# An antibody Fv against a PemK/MazF family toxin

The target was a type II toxin-antitoxin system PemK/MazF family toxin from Erysipelotrichales.

Target sequence: MEILNNNIYWCDLPKYSNTILYKRRPCIVISNDIQNKGSKTVNVIPITSNLKRTDLPCHVMIDTGHEYGMAKAEQILTINKENVKWHIKPLDRREEKEVKCALLTQIGII

Starting Fv, with VH and VL each numbered sequentially: VH: QVQLQQSGPRLVRPSQTLSLTCAISGDSANSGDLPRSWIRQSPSRGLEWLGRTAYYRSVSNKYAVSVESRITVNPDTSRNQFTLQLNSVTPEDTALYYCARKPPDDDWWGLFHYWGQGTLVTVSS VL: QSALTQPASVSGSPGQSITISCTGTSSDIGYAGVVHWYQQHPDKAPKVLLYEDDKRASGVSSRFSGSKSGNTASLTISGLQAEDQADYHCQSLDSDNRYVFGGGTKLTVL

Co-folded model of the target and the binder:
């Protein structure tokens, strides 16, 4: 399966704690396509259906094609490629811009 | 404390439109964005999810294949309500109709925690 | 779109254990892997019994347990009581992101 930057996939997230999102859920692949092709790992941010604190700059509302969810850019995760299960859809242009801004803000660049 | 109250006619003639309303109370915070569904129940088919509506910046709807050509689910956020319209009904649409809503908890699998009281709709001439 | 398969009826005597099956396909249970169970008494709306395969809703007795293997989920009721006489419904998500229910199982306590 091809894994692409700025695309939503069902991913199996391991449980690290009760505060870090886990279980099978939609995630956005945020790693670049060089890593996505050549590495055993990818970087993702999880999407929650619990729409709390939608006003925060690290939270981005995403149309998953199923239900609206909220991507949490503060929860940047590294997962194995085998934990990326099924493709859902690409982000649209608004979602791409907002996710990029949320990630840059979260890591202190802007 | 969250309560779903249904209203609408109980008898509909074949070829007409079935219309039901679901009013939500006891959930004034965060309720406008949460997905809201219609589910019906009959002895022959059991529970059958018909469709849902959700709103974030715009209306987002999804319907069951079996009814997608005939169904409309509409939000009414100003009254904390949502409606079902099912066109061109036949006696096979006779069923107990429920509105339902998932909680605000993190759930991607459609956990229907809140249910209306049910409305038995009979389609006959 | 396709319904999940449940037995139409199951019976047991007080104190016994019974199991209700819910069988889907690779396009629903085998796709998403999560099943919910609802209990419905006569003239009442369904109410959540188990969620996410095996988690009990608030106030649900530990006599109710769930499991899943492959395309089949199971609800087990141990120490059967008269009040357990009800209809039981399973639910999952299909590969087109539509919710699907089983046909329902009427449990009779003898």
């Amino acid at each position: 399966m091809e894994i692409l930057n700025n695309n939503i996939y069902w991913c199996d997230l391991p449980k690290y704690s009760n505060t870090i999102l886990y279980k099978r859920r939609p995630c956005i692949v945020i790693s670049n396509d060089i890593q996505n092709k050549g590495s055993k790992t990818v970087n993702v941010i999880p999407i929650t259906s619990n729409l709390k604190r939608t006003d925060l700059p690290c939270h981005v509302m995403i149309d998953t094609g199923h239900e609206y969810g909220m991507a949490k850019a503060e929860q940047i995760l590294t997962i194995n490629k085998e934990n990326v299960k099924w493709h859902i859809k690409p982000l649209d242009r608004r979602e791409e811009k907002e996710v990029k801004c949320a990630l840059l803000t979260q890591i202190g660049i802007i | 404390q969250v309560q779903l109250q249904q209203s609408g006619p109980r008898l509909v003639r074949p070829s007409q439109t079935l219309s039901l309303t679901c009013a939500i109370s006891g959930d004034s915070a965060n309720s406008g964005d949460l997905p809201r569904s219609w589910i019906r129940q009959s002895p022959s088919r059991g529970l059958e999810w018909l469709g849902r509506t959700a709103y974030y910046r715009s209306v987002s709807n999804k319907y069951a294949v079996s009814v997608e050509s005939r169904i409309t689910v509409n939000p009414d956020t100003s009254r904390n309500q949502f409606t079902l319209q099912l066109n061109s009904v036949t006696p096979e649409d006779t069923a107990l109709y429920y509105c339902a809503r998932k909680p605000p908890d993190d759930d991607w699998w459609g956990l229907f925690h809140y249910w209306g009281q049910g409305t038995l709709v009979t389609v006959s001439s | 779109q396709s319904a999940l398969t449940q037995p139409a009826s199951v019976s047991g005597s007080p104190g016994q254990s019974i199991t209700i099956s819910c069988t889907g396909t690779s396009s629903d249970i085998g796709y998403a892997g999560v099943v919910h169970w609802y209990q419905q008494h006569p003239d009442k709306a369904p109410k959540v019994l188990l969620y996410e395969d095996d988690k009990r809703a608030s106030g649900v007795s530990s006599r109710f347990s769930g499991s899943k293997s492959g395309n089949t989920a199971s609800l087990t009721i141990s120490g059967l009581q008269a009040e357990d006489q009800a209809d039981y419904h399973c639910q999952s998500l299909d590969s087109d992101n539509r919710y699907v229910f089983g046909g329902g199982t009427k449990l009779t306590v003898l």

Every structure and outcome here came from a computational prediction, and none from an experiment.

## VL CDR3 and VH CDR3

With VL L93I, our first mutant, the binder was predicted to hold the target about as firmly as before. Leucine had rested against target H66, whereas isoleucine found no steady partner, and the backbone of VH W108 lost its hydrogen bond to that histidine. These losses apparently cost little. The starting design remained the template, the best design so far, on which the next mutant was built.

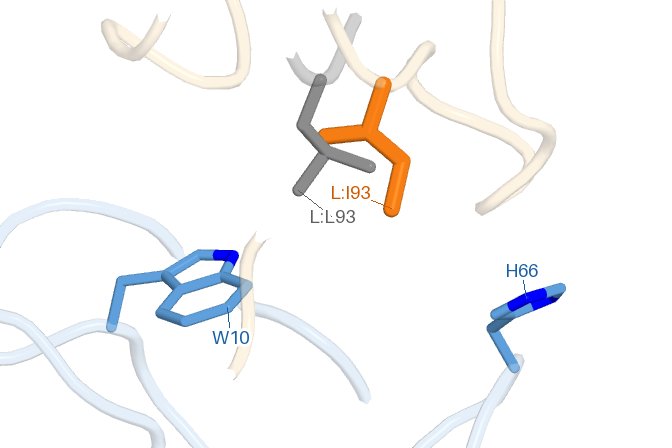
Here is VL L93I near target W10 and H66, with the old side chain in gray, the new one in orange and the target's residues in blue. Dashes in these pictures mark polar contacts in a single prediction; the discussion ignores those that don't recur across predictions.

According to the prediction, the VH D105P mutant bound much like the template. The aspartate had used its backbone to hydrogen-bond to target S49, and proline only grazed that serine. Neither the bond nor the charge seemed essential, and the replacement was not kept.

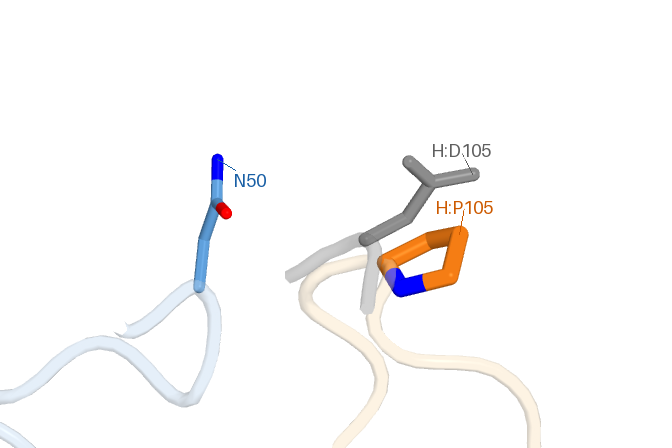
VH D105P is shown beside target N50.

Once VH P104A was in the sequence, predicted affinity was essentially unchanged. Proline had brushed target S49 and N50, and alanine brushed only N50. The pose did shift: VH D106 lost contacts with target T48 and S49, while VH D107 gained a salt bridge to target R25 and VH W109 reached target P26. Perhaps these changes balanced out. The template stayed.

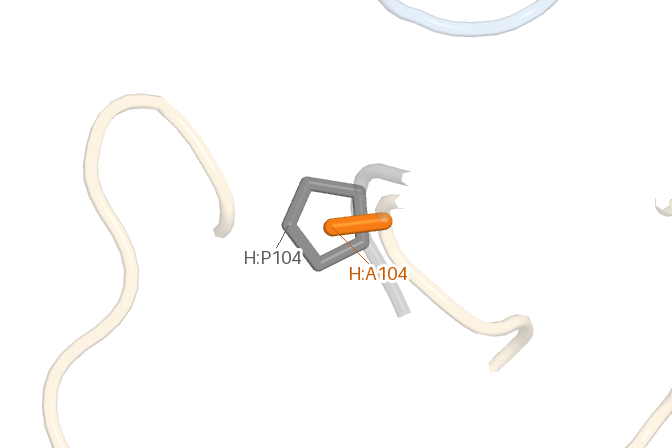
This is VH P104A, with no target residue near enough to be drawn.

## VH CDR1 and the middle of VH CDR3

The next replacement was VH D33A, and the computed verdict was strongly stabilizing for binding. Aspartate had lain against target L51. Alanine settled against target Y68, leaving VH L34 to meet L51. Elsewhere, VH R57 came against target R94, and VH D106 lost a hydrogen bond to target S49. A carboxylate gives up water reluctantly, so removing it from this hydrophobic patch probably explained the gain. This mutant became the template.

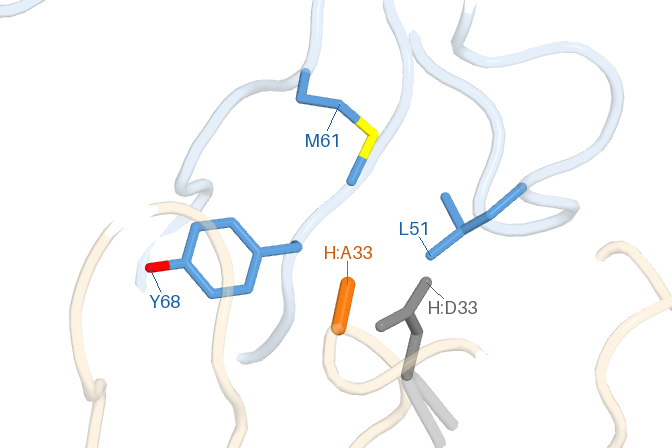
VH D33A appears with target L51, M61 and Y68.

With VH D106S, the modelled binder held the target more firmly. Although this aspartate had formed a salt bridge with target R25 in the starting design, by now it only skimmed target S49 and N50. Serine made a backbone-to-backbone hydrogen bond with N50, and the backbone of VL Y31 gained a bond to target W86. A small, neutral residue may have let the loop fit more closely. The replacement was carried forward alongside VH D33A.

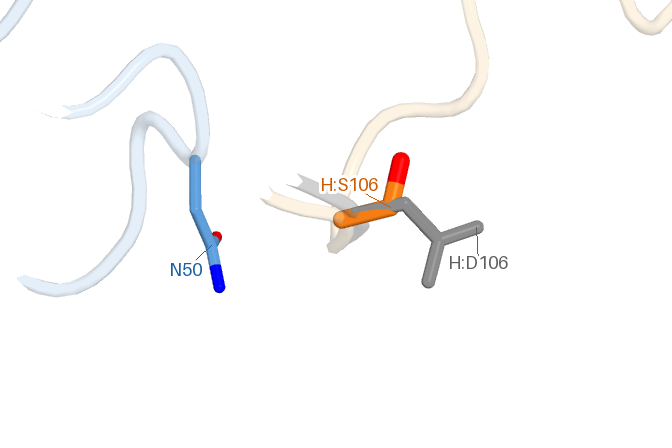
Here we see VH D106S next to target N50.

The VH W109F mutant was predicted to bind worse than the template. By this stage the tryptophan lay among target P26, I47, T48, S49, T64 and E67, in the pocket that VH W108 had originally occupied. Phenylalanine reached only P26 and S49, and VL L93 and D94 also lost their contacts with target H66. The smaller ring probably filled the pocket less well, and tryptophan stayed.

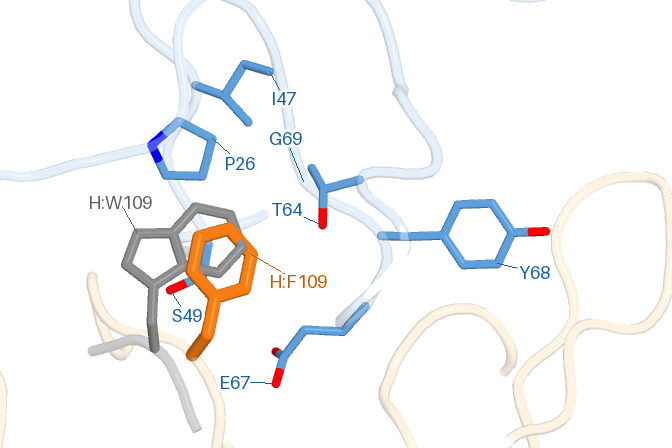
VH W109F is drawn among target residues including P26, I47, S49, T64 and E67.

## Around target H66, E67 and Y68

Once VH Y56H was in place, expected affinity stayed about the same. Histidine lay against target M61 and Y68 just as tyrosine had, which suggested that either flat ring could cover this surface. The template kept its tyrosine.

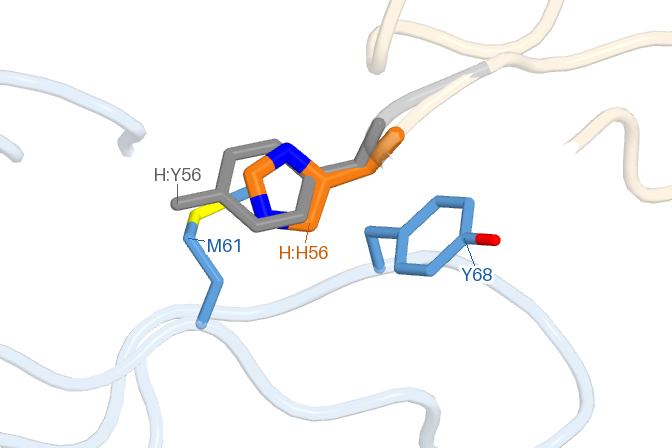
This view shows VH Y56H with target M61 and Y68.

For the pair VH K102R/VL L93V, the prediction came out as destabilizing for binding. Lysine had touched and hydrogen-bonded to target S49; arginine bonded to that residue's backbone and added a salt bridge to target E67. Valine kept the leucine's contact with target H66 but lost target W10. Farther away, some hydrogen bonds formed, while VH R52 lost its bond to target G65 and VH W109 drew away from target T64. A new salt bridge was therefore no guarantee of improvement, though neither replacement could be blamed alone. Both were dropped.

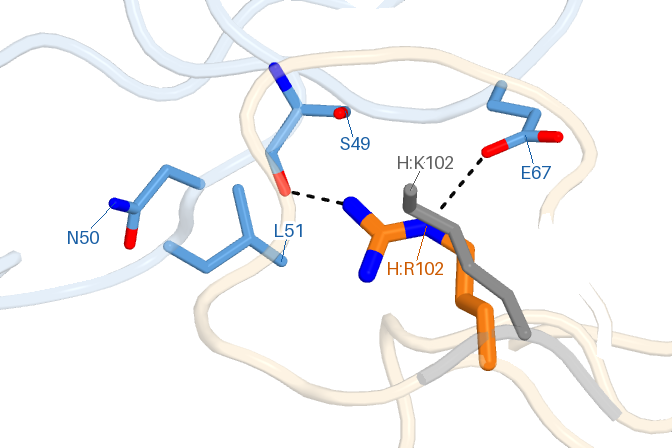
VH K102R is shown with target S49, N50, L51 and E67.

## The CDR3 loops and the target's S49 loop

With VH W108A/VL R98S, the binder was predicted to hold the target far more firmly. The tryptophan had been offering only a backbone hydrogen bond to target S49. Alanine scarcely touched that serine, and the backbone of VH D107 bonded to it instead. In VL, arginine had merely grazed target H66, whereas serine made a backbone hydrogen bond to it. VL Y99 also closed against H66 as VL N97 let go, VL A32 met target W10, and VL E52 left target K23.

Trimming large, underused side chains may have helped the loops settle, but we could not divide the credit between the replacements. Both entered the template.

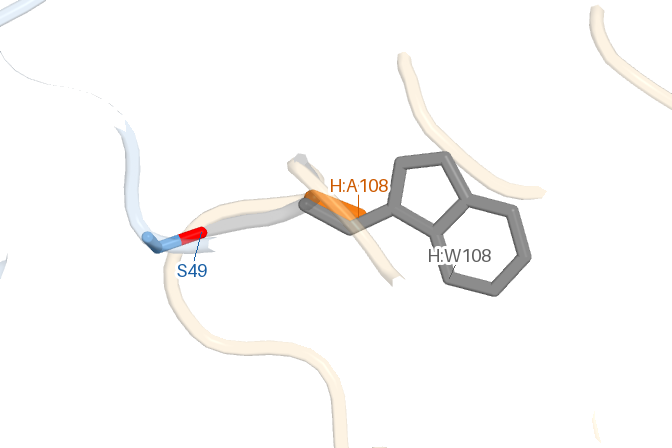
Here is VH W108A beside target S49.

According to the prediction, the VH D105Y mutant bound about as well as this new template. Aspartate had hardly reached target N50 and K52, while tyrosine leaned on target L51 and K52. The loss of the backbone hydrogen bond from VH D107 to target S49 may have offset that extra packing. Aspartate was retained.

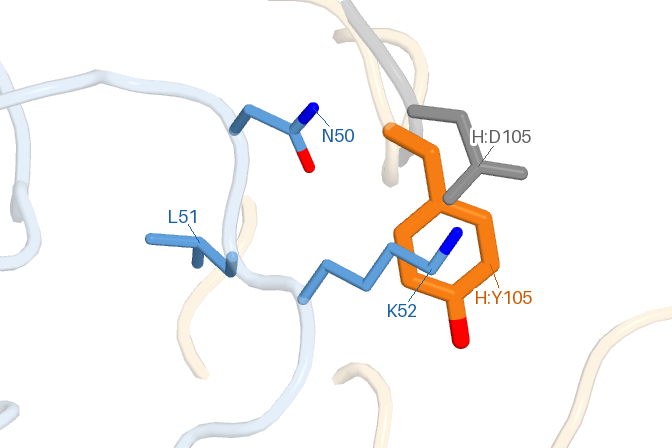
VH D105Y appears alongside target N50, L51 and K52.

Once VH W109F was put into the current template, computed affinity was lower. This time phenylalanine kept most of the tryptophan's neighbours, but it again missed target T64, and VH R52 lost its hydrogen bond to the backbone of target G65. New backbone bonds from VH D105 and A108 apparently did not compensate. The same result in both backgrounds argued that the pocket suited the larger indole ring, which stayed.

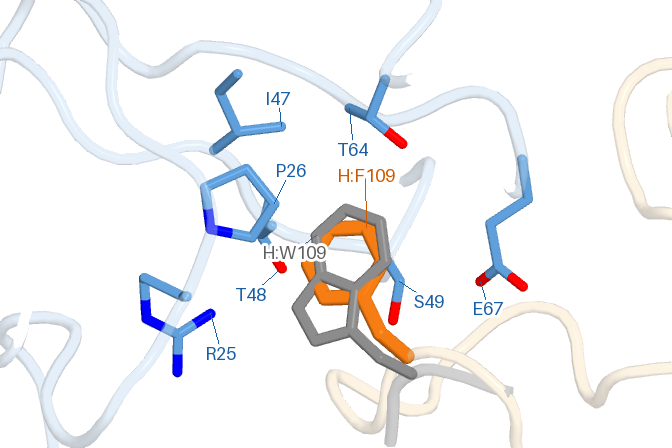
We see VH W109F with target R25, P26, I47, T48, S49, T64 and E67.

## The surface from target L51 to Y68

The change VH A33V was judged roughly neutral for predicted binding. In this template alanine only lightly touched target L51, M61 and Y68. Valine made fuller contact with L51 and Y68, but VH L34 lost its own contact with L51. Either small nonpolar residue seemed acceptable, consistent with the earlier gain having come from removing a charge. Alanine remained.

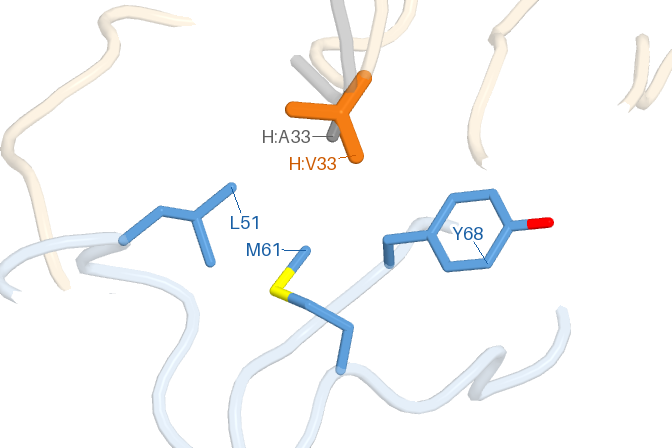
This close-up shows VH A33V with target L51, M61 and Y68.

With VH K102Y, the modelled binder held the target less firmly. Lysine now spanned target S49 and E67, with a hydrogen bond to the first and a salt bridge to the second. Tyrosine touched and hydrogen-bonded to E67 alone, and a backbone bond to S49 passed from VH D107 to VH A108. A bulky, neutral ring probably fitted this polar site poorly, and lysine was kept.

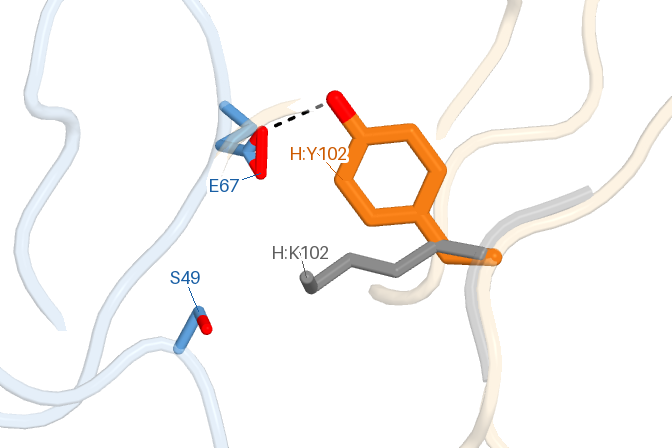
VH K102Y is drawn with target S49 and E67.

The VH S60N/VL D94R mutant was expected to bind much as the template did. Asparagine preserved the serine's contact with target Y68 and added hydrogen bonds to target D63 and Y68, perhaps merely replacing bonds to water. VL position 94 bonded to target H66 through its backbone both before and after, which could explain why reversing its charge was tolerated. Neither replacement was adopted.

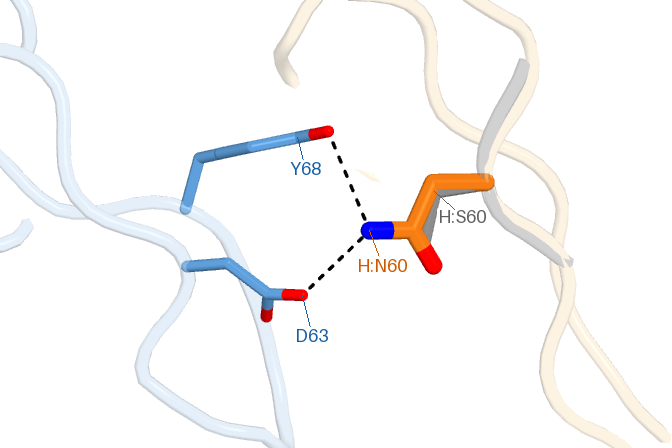
Here VH S60N is shown near target D63 and Y68.

Once VH Y56H/P104A was in the sequence, predicted affinity hardly moved, as with each replacement separately. Histidine again kept the tyrosine's contacts with target M61 and Y68, and alanine, like proline, only skimmed target N50 and L51. VH S106 lost a backbone hydrogen bond to target S49 at no evident cost. The template was unchanged.

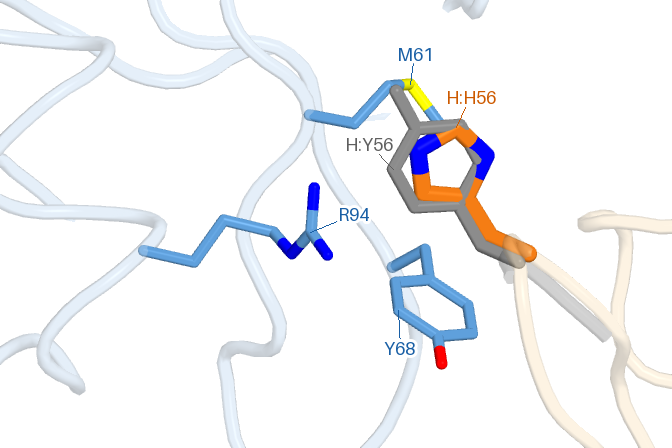
VH Y56H appears with target M61, Y68 and R94.

## Charged neighbours: target E67, K23 and D63

For VH K102H/VL K55Q, the computed effect on binding was about neutral. Histidine gave up the lysine's hold on target S49 and traded the salt bridge with target E67 for a hydrogen bond. Glutamine removed a positive charge from beside target K23, which then formed a salt bridge with VL D54. A gain in VL might have masked a loss in VH, or the compact histidine might simply have been tolerated; the pair could not tell us which. Both lysines stayed.

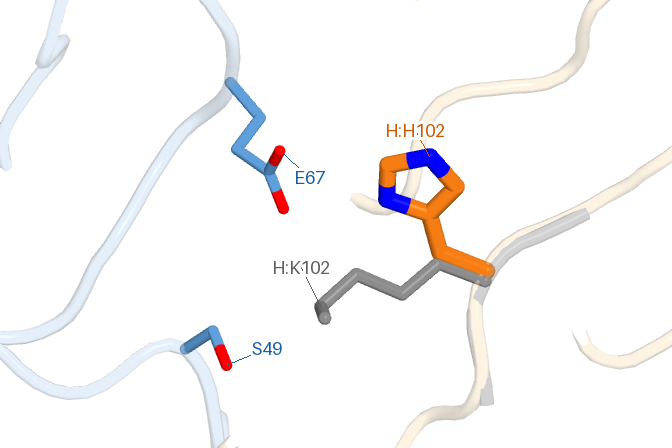
This is VH K102H with target S49 and E67.

With VH S60E, the binder was predicted to hold the target about as firmly as the template did. Glutamate rested against target Y68, as serine had, but brought a negative charge close to target D63. Surrounding water may have softened that repulsion, though the contacts alone did not explain the tolerance. Serine was retained.

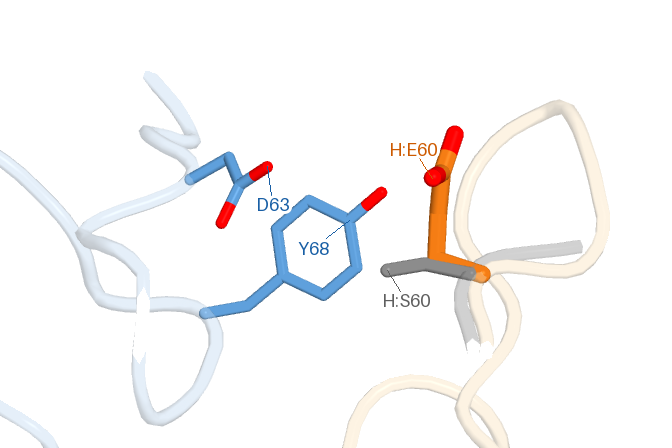
VH S60E is shown beside target D63 and Y68.

## The whole interface

The best design carried VH D33A/D106S/W108A and VL R98S. Its interface was modelled with confidence, and its predicted binding was far better than that of the starting design.

Final sequence: VH: QVQLQQSGPRLVRPSQTLSLTCAISGDSANSGALPRSWIRQSPSRGLEWLGRTAYYRSVSNKYAVSVESRITVNPDTSRNQFTLQLNSVTPEDTALYYCARKPPDSDAWGLFHYWGQGTLVTVSS VL: QSALTQPASVSGSPGQSITISCTGTSSDIGYAGVVHWYQQHPDKAPKVLLYEDDKRASGVSSRFSGSKSGNTASLTISGLQAEDQADYHCQSLDSDNSYVFGGGTKLTVL

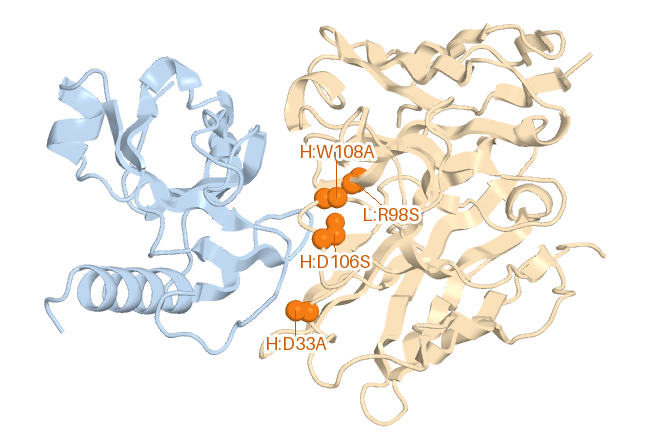
The whole final complex shows the target in pale blue and the binder in pale orange, with orange spheres for the side chains that differ from the start.

So what did this target want from a binder? The predictions favored tryptophan at VH 109, filling the pocket between target P26, I47, S49 and T64, and lysine at VH 102, linking target S49 and E67. Around them, VH D107 paired with target R25, VL Y31 lay against target W10 and W86, and VH R52 and VL CDR3 hydrogen-bonded around target H66. At VH 56, either tyrosine or histidine served against target M61 and Y68.

Elsewhere the predictions favored small side chains: alanine or valine at VH 33, serine at VH 106, and alanine at VH 108 together with serine at VL 98. VH 60, 104 and 105 accepted the replacements tried, without benefit. The choices to avoid were aspartate at VH 33, the smaller phenylalanine ring at VH 109, and, at VH 102, either tyrosine or arginine paired with VL L93V.